Researcher: The surface this antibody Fv covers lies on a bacterial RNA-binding S4 domain-containing protein, and spans helices and neighbouring loops with hydrophobic, polar and basic side chains.

The target sequence is: MPESGKSFNFEKTVPMRTFTLSGYPYIQLNQLMKLLGLAETGGEANLEITSGHVKVNGQVELQKRKKLFPGDRVDFNSETIIIAGE

The starting Fv is: VH: EVQLVQSGAEVKKPGESLKISCKGSGYTSTDYQYGWVRQMPGKGLEWMGEIYLINSYTEYSPSFQGQVTISADKSITTAYLQWSSLKASDTAMYYCARLEGSDDDTFESWGQGTLVTVSS VL: DIVMTQTPLSSPVTLGQPASISCRSSQSLRGLFGKTFLSWLQQRPGQPPRLLIYEASKRFSGVPDRFSGSGAGTDFTLKISRVEAEDVGVYYCMQGLQFPFTFGGGTKVEIK

Computed backbone of the complex, before any changes:
Amino acid sequence: MPESGKSFNFEKTVPMRTFTLSGYPYIQLNQLMKLLGLAETGGEANLEITSGHVKVNGQVELQKRKKLFPGDRVDFNSETIIIAGE
Amino acid sequence: EVQLVQSGAEVKKPGESLKISCKGSGYTSTDYQYGWVRQMPGKGLEWMGEIYLINSYTEYSPSFQGQVTISADKSITTAYLQWSSLKASDTAMYYCARLEGSDDDTFESWGQGTLVTVSS
Amino acid sequence: DIVMTQTPLSSPVTLGQPASISCRSSQSLRGLFGKTFLSWLQQRPGQPPRLLIYEASKRFSGVPDRFSGSGAGTDFTLKISRVEAEDVGVYYCMQGLQFPFTFGGGTKVEIK
């Protein structure tokens, strides 16, 4: 099924999740992806990131260990994650 | 089992170019990252940078950014470290190593090293 | 950059006796989910480094059980319960938490 129907561009139709740092100052991008099940391993996450498949704050992010702070937005595979401090 | 075989020792003069290699074998090694580590004579280890063979994405230590070029040829599972103009201070042992672990954070396999000597 | 400080610089040890090597990082190496990004490497004379311990305390495949790692946060220890002749070499701690990856300055283990 090569059709990317769920890639259609409406924000309200894209699953949105909030990740709360719970006292930590930041989370690294590859770790966030592993935690939320967006990748099974850190190596899978690193591949997706370095292949240009992940956006941070609307821009393609290639840095696998990018620090994400409260207010940052991550987009991957039709999902959106918002980083919150608590 | 992964084996990393590096190119042989080099004796060069200042100003000359050089490209050394690290060939992986045994496994589908293009799914992995390969790092370069410098060890100056009598000194410790320094991470220079790394390359992901499958997509050629490179990352450099700030100390080595602009000083060397890391590249790869994934069709032969080979990573390269290259200088356009060698200095005497580049005299060192250079190791390649494959990054492993759940977060590509450990050096599980190491090449035998390539000794580079730069002298007049 | 995370600074890795090893002590002692040299550890002469009587054959069959224990050795203990310390590594301190300038910031915590514990990730969000409990993983500690600390490795120990051994470099025998004239040889490339090899991995001994990962995640602070896990022995890599093929590493004898006389090698053990411990510690958390910023303070780590590598112990050799009974030093053998083949254990002569330089030992490095390394952090894999953030770029640039950094190594301790090394500890030379030698038989006295």
């Amino acid at each position: 099924m090569p059709e990317s129907g769920k890639s259609f561009n409406f924000e309200k139709t894209v699953p949105m999740r909030t990740f709360t740092l719970s006292g930590y100052p930041y989370i690294q991008l590859n770790q966030l992806m592993k935690l939320l099940g967006l990748a099974e391993t850190g190596g899978e996450a690193n591949l997706e990131i370095t292949s240009g498949h992940v956006k941070v704050n609307g821009q393609v992010e290639l840095q696998k260990r990018k620090k994400l702070f409260p207010g940052d937005r991550v987009d991957f595979n039709s999902e959106t994650i918002i980083i919150a401090g608590e | 089992e992964v084996q990393l075989v590096q190119s042989g020792a080099e004796v060069k003069k200042p100003g000359e170019s050089l490209k050394i290699s690290c060939k992986g074998s045994g496994y589908t090694s293009t799914d992995y990252q390969y790092g370069w580590v410098r060890q100056m004579p009598g000194k410790g280890l320094e991470w220079m940078g790394e390359i992901y063979l499958i997509n050629s994405y490179t990352e450099y230590s700030p100390s080595f950014q602009g000083q060397v070029t890391i590249s790869a040829d994934k069709s032969i599972t080979t990573a390269y470290l290259q200088w356009s103009s060698l200095k005497a201070s580049d005299t060192a042992m250079y190791y390649c190593a494959r990054l492993e672990g759940s977060d590509d954070d450990t050096f599980e396999s190491w090449g035998q090293g390539t000794l580079v000597t730069v002298s007049s | 950059d995370i600074v890795m400080t090893q002590t002692p610089l040299s550890s002469p040890v009587t054959l069959g006796q224990p050795a203990s090597i310390s590594c301190r990082s300038s910031q915590s190496l514990r990730g969000l989910f409990g993983k500690t990004f600390l490795s120990w490497l051994q470099q025998r004379p004239g040889q490339p480094p090899r991995l001994l311990i990962y995640e602070a305390s896990k022995r890599f495949s093929g590493v004898p059980d006389r090698f053990s790692g411990s510690g958390a946060g910023t303070d780590f220890t590598l112990k050799i319960s009974r030093v053998e002749a083949e254990d002569v070499g330089v030992y490095y701690c390394m952090q894999g938490l953030q770029f640039p990856f950094t190594f301790g300055g090394g500890t030379k283990v030698e038989i006295k």

HC and LC mark the binder's heavy and light chains, each numbered sequentially rather than by an antibody scheme.

Modeller: Every structure and binding effect we discuss is computed, not measured.

Researcher: LC L97, in CDR-L3, hydrogen-bonds through its backbone to target Q28. Is LC L97I worth synthesizing for tighter binding?

Modeller: Probably not; predicted binding looks unchanged, so leucine stays. The variant cannot be placed reliably, leaving no contacts to explain the result.

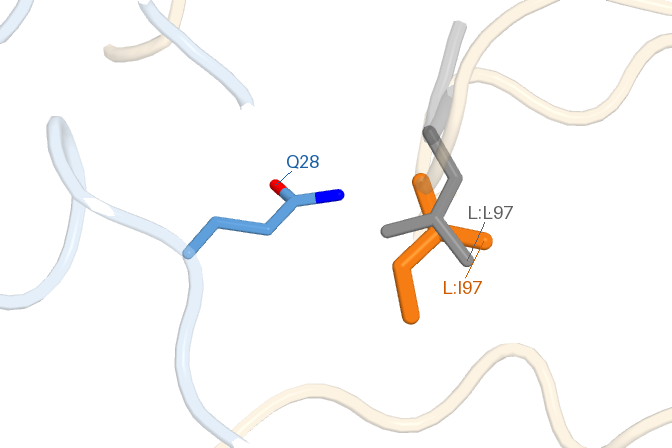
LC L97I is shown beside target Q28, with the old side chain gray, the new one orange and the target residue blue. The close-ups each come from a single predicted structure, whose polar contacts are dashed; a bond that most other predictions lack is treated as absent in the text.

Researcher: HC E50, in CDR-H2, forms a salt bridge with target K64. Evaluate the effect of HC E50L on affinity.

Modeller: Predicted affinity decreases. The pose is uncertain, but leucine cannot pair with lysine's positive charge, which probably explains the loss.

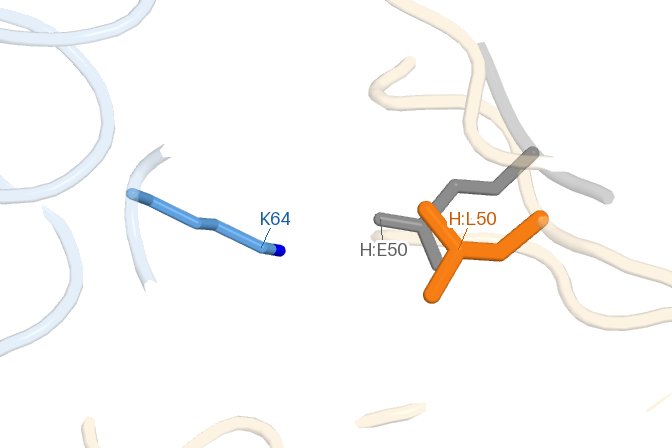
HC E50L is shown with target K64.

Researcher: LC L32, in CDR-L1, rests against target Y24 and I27. How would LC L32F change engagement?

Modeller: It strengthens predicted engagement and becomes the best design so far. Phenylalanine keeps those contacts and adds target F19 and L35, so the larger ring seems to fill this hydrophobic patch better.

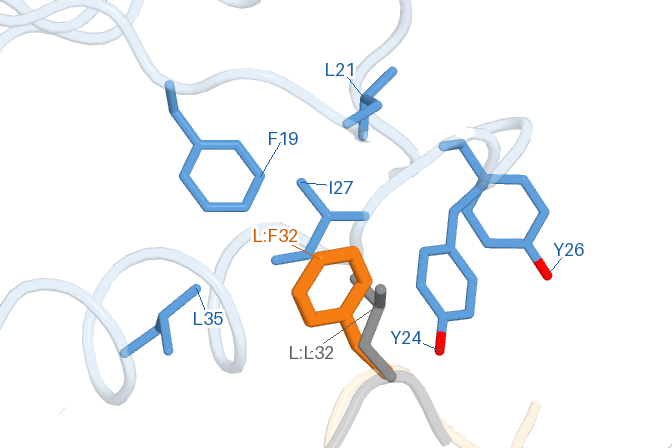
LC L32F is shown among target F19, Y24, I27 and L35.

Researcher: HC N55, in CDR-H2, hydrogen-bonds to target T50 and S51, including the T50 backbone. Does HC N55I improve or worsen binding?

Modeller: It greatly worsens predicted binding, and no dependable pose emerges. Isoleucine's side chain cannot hydrogen-bond, which likely makes it a poor partner for these helix hydroxyls.

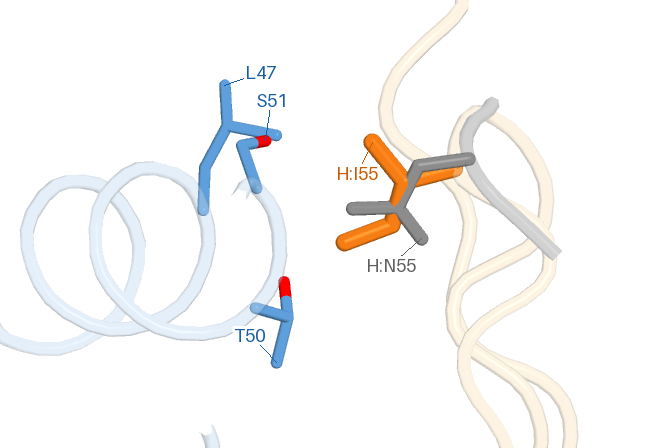
HC N55I is laid onto the earlier design's pose near target L47, T50 and S51.

Researcher: LC F32 touches target F19, Y24, I27 and L35. Is LC F32W worth making?

Modeller: Probably not; computed binding is about the same, so phenylalanine stays. Tryptophan also reaches target L21, but the smaller ring apparently covers enough of the patch.

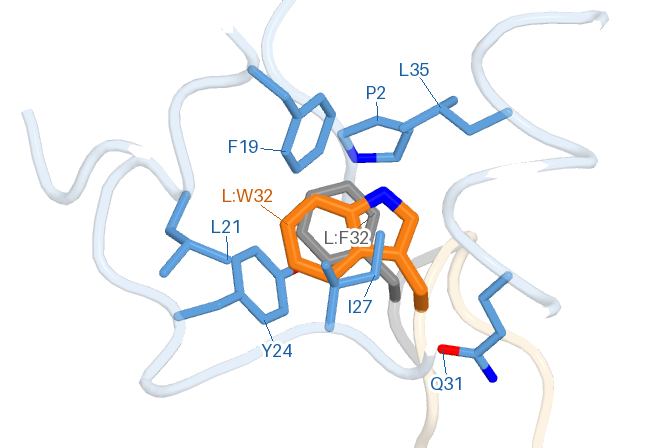
LC F32W is shown among target F19, L21, Y24, I27 and L35.

Researcher: HC D103, in CDR-H3, forms a salt bridge with target K34 and hydrogen-bonds to Q31 and, through its backbone, R65. What does HC D103W do to affinity?

Modeller: There is no discernible predicted effect, and aspartate stays. Tryptophan lies against target N30, Q31, K34 and G42, with backbone hydrogen bonds to N46 and R65. That packing may offset the lost polar contacts.

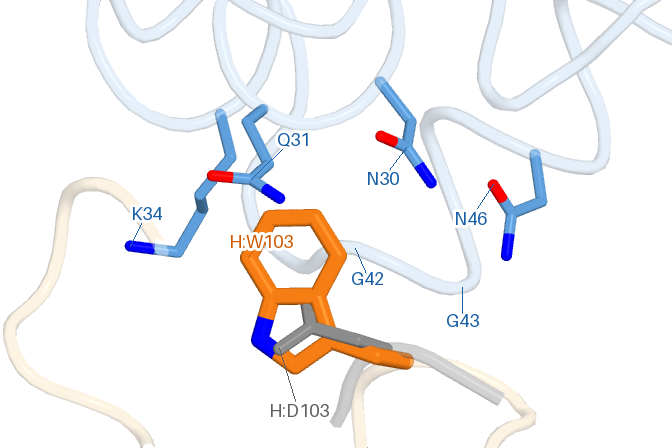
HC D103W is shown with target N30, Q31, K34 and G42.

Researcher: HC Y57, in CDR-H2, leans on target T50 and L62 and hydrogen-bonds to the L62 backbone. How would HC Y57Q change engagement?

Modeller: It weakens modelled engagement. The new arrangement is unclear, but glutamine probably cannot replace the ring's broad packing surface.

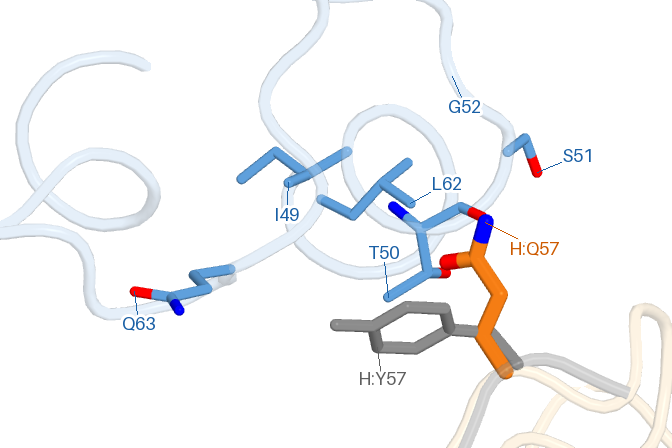
HC Y57Q is laid onto the earlier design's pose near target T50, L62 and Q63.

Researcher: Does LC F32R, replacing the ring against target F19, Y24, I27 and L35, improve or worsen binding?

Modeller: It worsens predicted binding sharply, with no trustworthy placement. Burying a charge in that hydrophobic patch is likely costly.

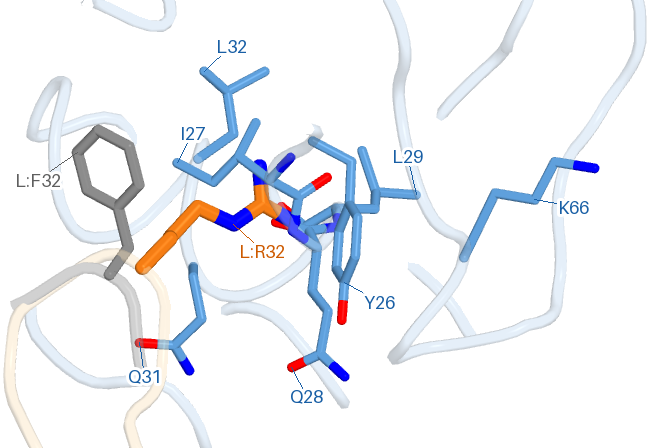
LC F32R is laid onto the earlier design's pose near target Y26, I27, Q28 and Q31.

Researcher: HC D104, in CDR-H3, hydrogen-bonds to target N46 and, through its backbone, R65. Is HC D104I worth synthesizing?

Modeller: No, it is expected to bind far worse. Its contacts are unresolved, but a branched hydrocarbon cannot accept a hydrogen bond from target N46, a plausible cause.

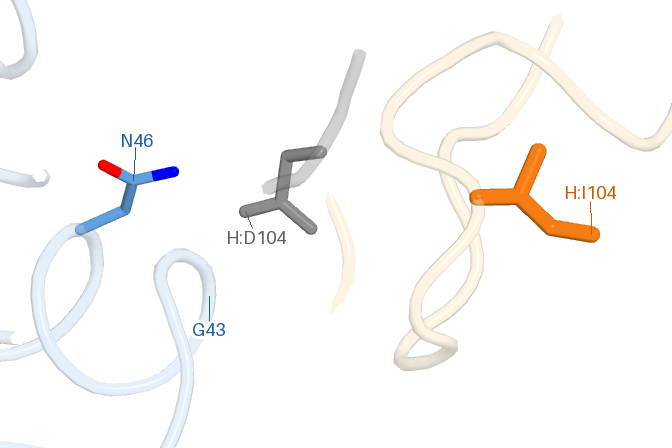
HC D104I is laid onto the earlier design's pose near target G43 and N46.

Researcher: LC F99, in CDR-L3, only grazes target R65 in the best design so far. Evaluate the effect of LC F99D on affinity.

Modeller: Predicted affinity increases greatly, and the substitution is carried forward. Aspartate forms a salt bridge with target R65, probably a better match for that charged loop than a glancing ring. Elsewhere, HC Y52 trades target L47 for K64, and the HC D103 backbone gains a hydrogen bond to target N46.

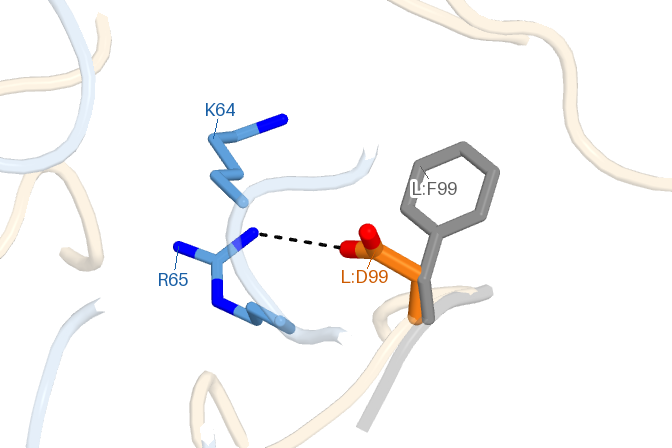
LC F99D is shown with target K64 and R65.

Researcher: LC F33, in CDR-L1, now sits against target Q31 and K34. How would LC F33L change engagement?

Modeller: It strengthens computed engagement and joins the best design so far. Leucine touches target K34 and L35, perhaps fitting the helix more comfortably. HC Y52 gains contact with target N46, and target Q31 gains a hydrogen bond with HC D103 while losing one with the LC F32 backbone.

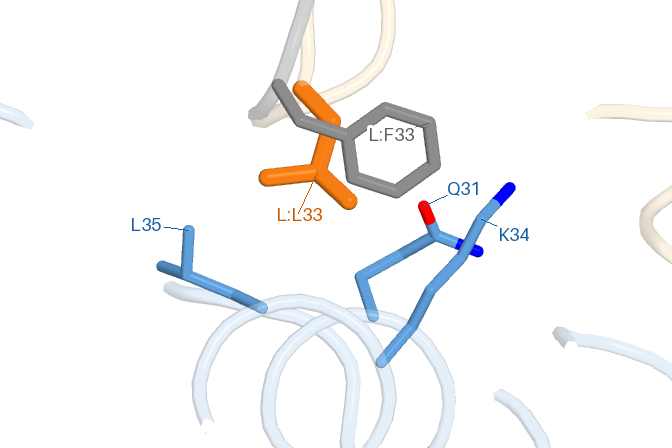
LC F33L is shown with target Q31, K34 and L35.

Researcher: HC D103 pairs with target K34 and hydrogen-bonds to Q31, while its backbone bonds to target N46 and R65. Does HC D103N improve or worsen binding?

Modeller: Predicted binding is far worse, and asparagine holds no persistent contact with the target. It probably gives up the charge without supplying the packing that tryptophan offers, though that variant has a different light chain.

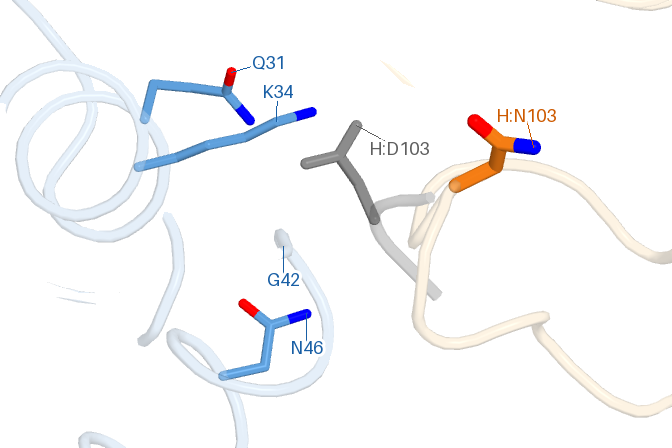
HC D103N is shown with target Q31, K34, G42 and N46.

Researcher: HC Y57 still rests on target T50 and L62. Is HC Y57S worth making?

Modeller: No, it is predicted to bind worse. Serine touches target T50 but seems too short to reach L62. Nearby contacts also shift: among other changes, HC Q33 gains a hydrogen bond to target K64, and HC D103 loses its backbone bond to target R65.

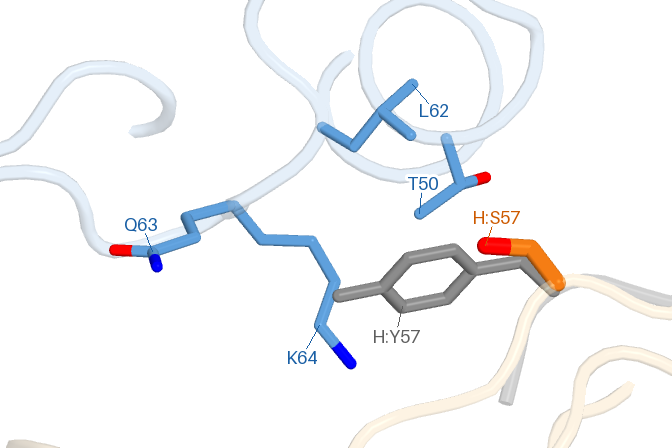
HC Y57S is shown with target T50, L62, Q63 and K64.

Researcher: HC S102, in CDR-H3, hydrogen-bonds backbone to backbone with target G42 and G43. Evaluate the effect of HC S102Y on affinity.

Modeller: Computed affinity decreases. Tyrosine keeps those bonds and touches target T41, so its own contacts do not explain the drop. Its bulk may unsettle neighbours: HC D103 loses its backbone bond to target N46, and HC Y52 shifts from target K64 to L47.

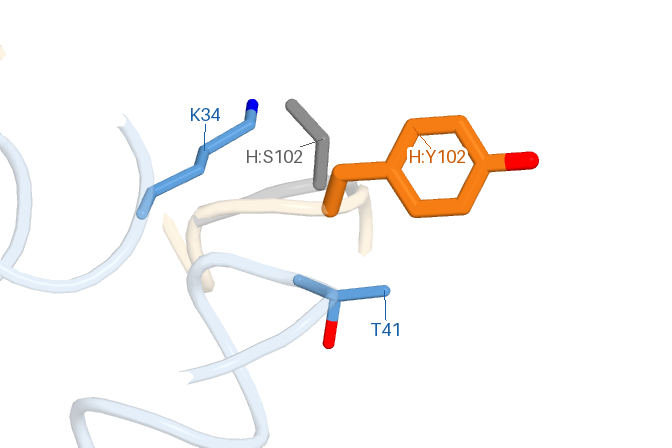
HC S102Y is shown with target K34 and T41.

Researcher: How would HC Y57F, removing the hydroxyl from the ring against target T50 and L62, change engagement?

Modeller: It leaves predicted engagement unchanged, so tyrosine stays. Phenylalanine keeps both contacts. Taken with glutamine and serine, this suggests that the ring matters more than the hydroxyl.

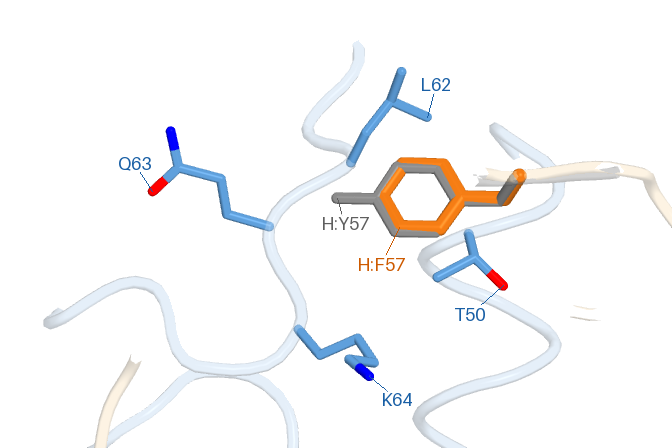
HC Y57F is shown with target T50, L62, Q63 and K64.

Researcher: Which design is best overall?

Modeller: The one carrying LC L32F, LC F33L and LC F99D. It is predicted to bind far better than the start, with a confidently modelled interface.

Its sequence is: VH: EVQLVQSGAEVKKPGESLKISCKGSGYTSTDYQYGWVRQMPGKGLEWMGEIYLINSYTEYSPSFQGQVTISADKSITTAYLQWSSLKASDTAMYYCARLEGSDDDTFESWGQGTLVTVSS VL: DIVMTQTPLSSPVTLGQPASISCRSSQSLRGFLGKTFLSWLQQRPGQPPRLLIYEASKRFSGVPDRFSGSGAGTDFTLKISRVEAEDVGVYYCMQGLQDPFTFGGGTKVEIK

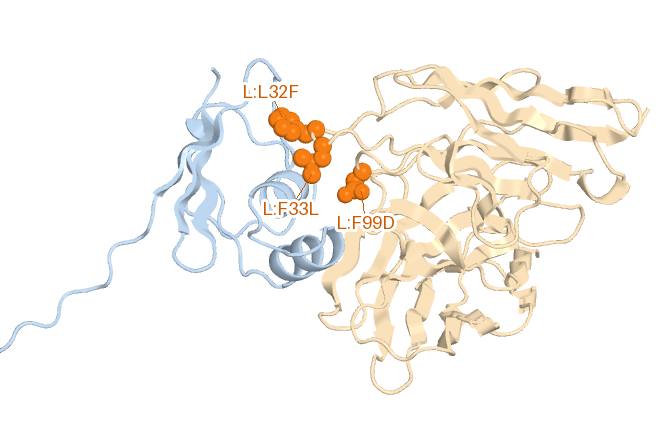
The final complex shows the target in pale blue and the binder in pale orange, with side chains that differ from the start as orange spheres.

Researcher: What does this target want from a binder?

Modeller: The predictions favor acidic partners for its basic residues: HC E50 for target K64, LC D99 for target R65 and HC D103 for target K34, although tryptophan is tolerated at HC 103. They favor aromatic rings at LC 32, against target F19, Y24, I27 and L35, and at HC 57, against target T50 and L62. Leucine is preferred to phenylalanine at LC 33.

Along the polar helix surface, they favor hydrogen-bonding side chains, HC N55 for target T50 and S51 and HC D104 for target N46, with a small serine rather than tyrosine at HC 102.

They argue against losing the HC 57 ring or putting leucine at HC 50, and most strongly against arginine at LC 32, asparagine at HC 103 and isoleucine at HC 55 or HC 104.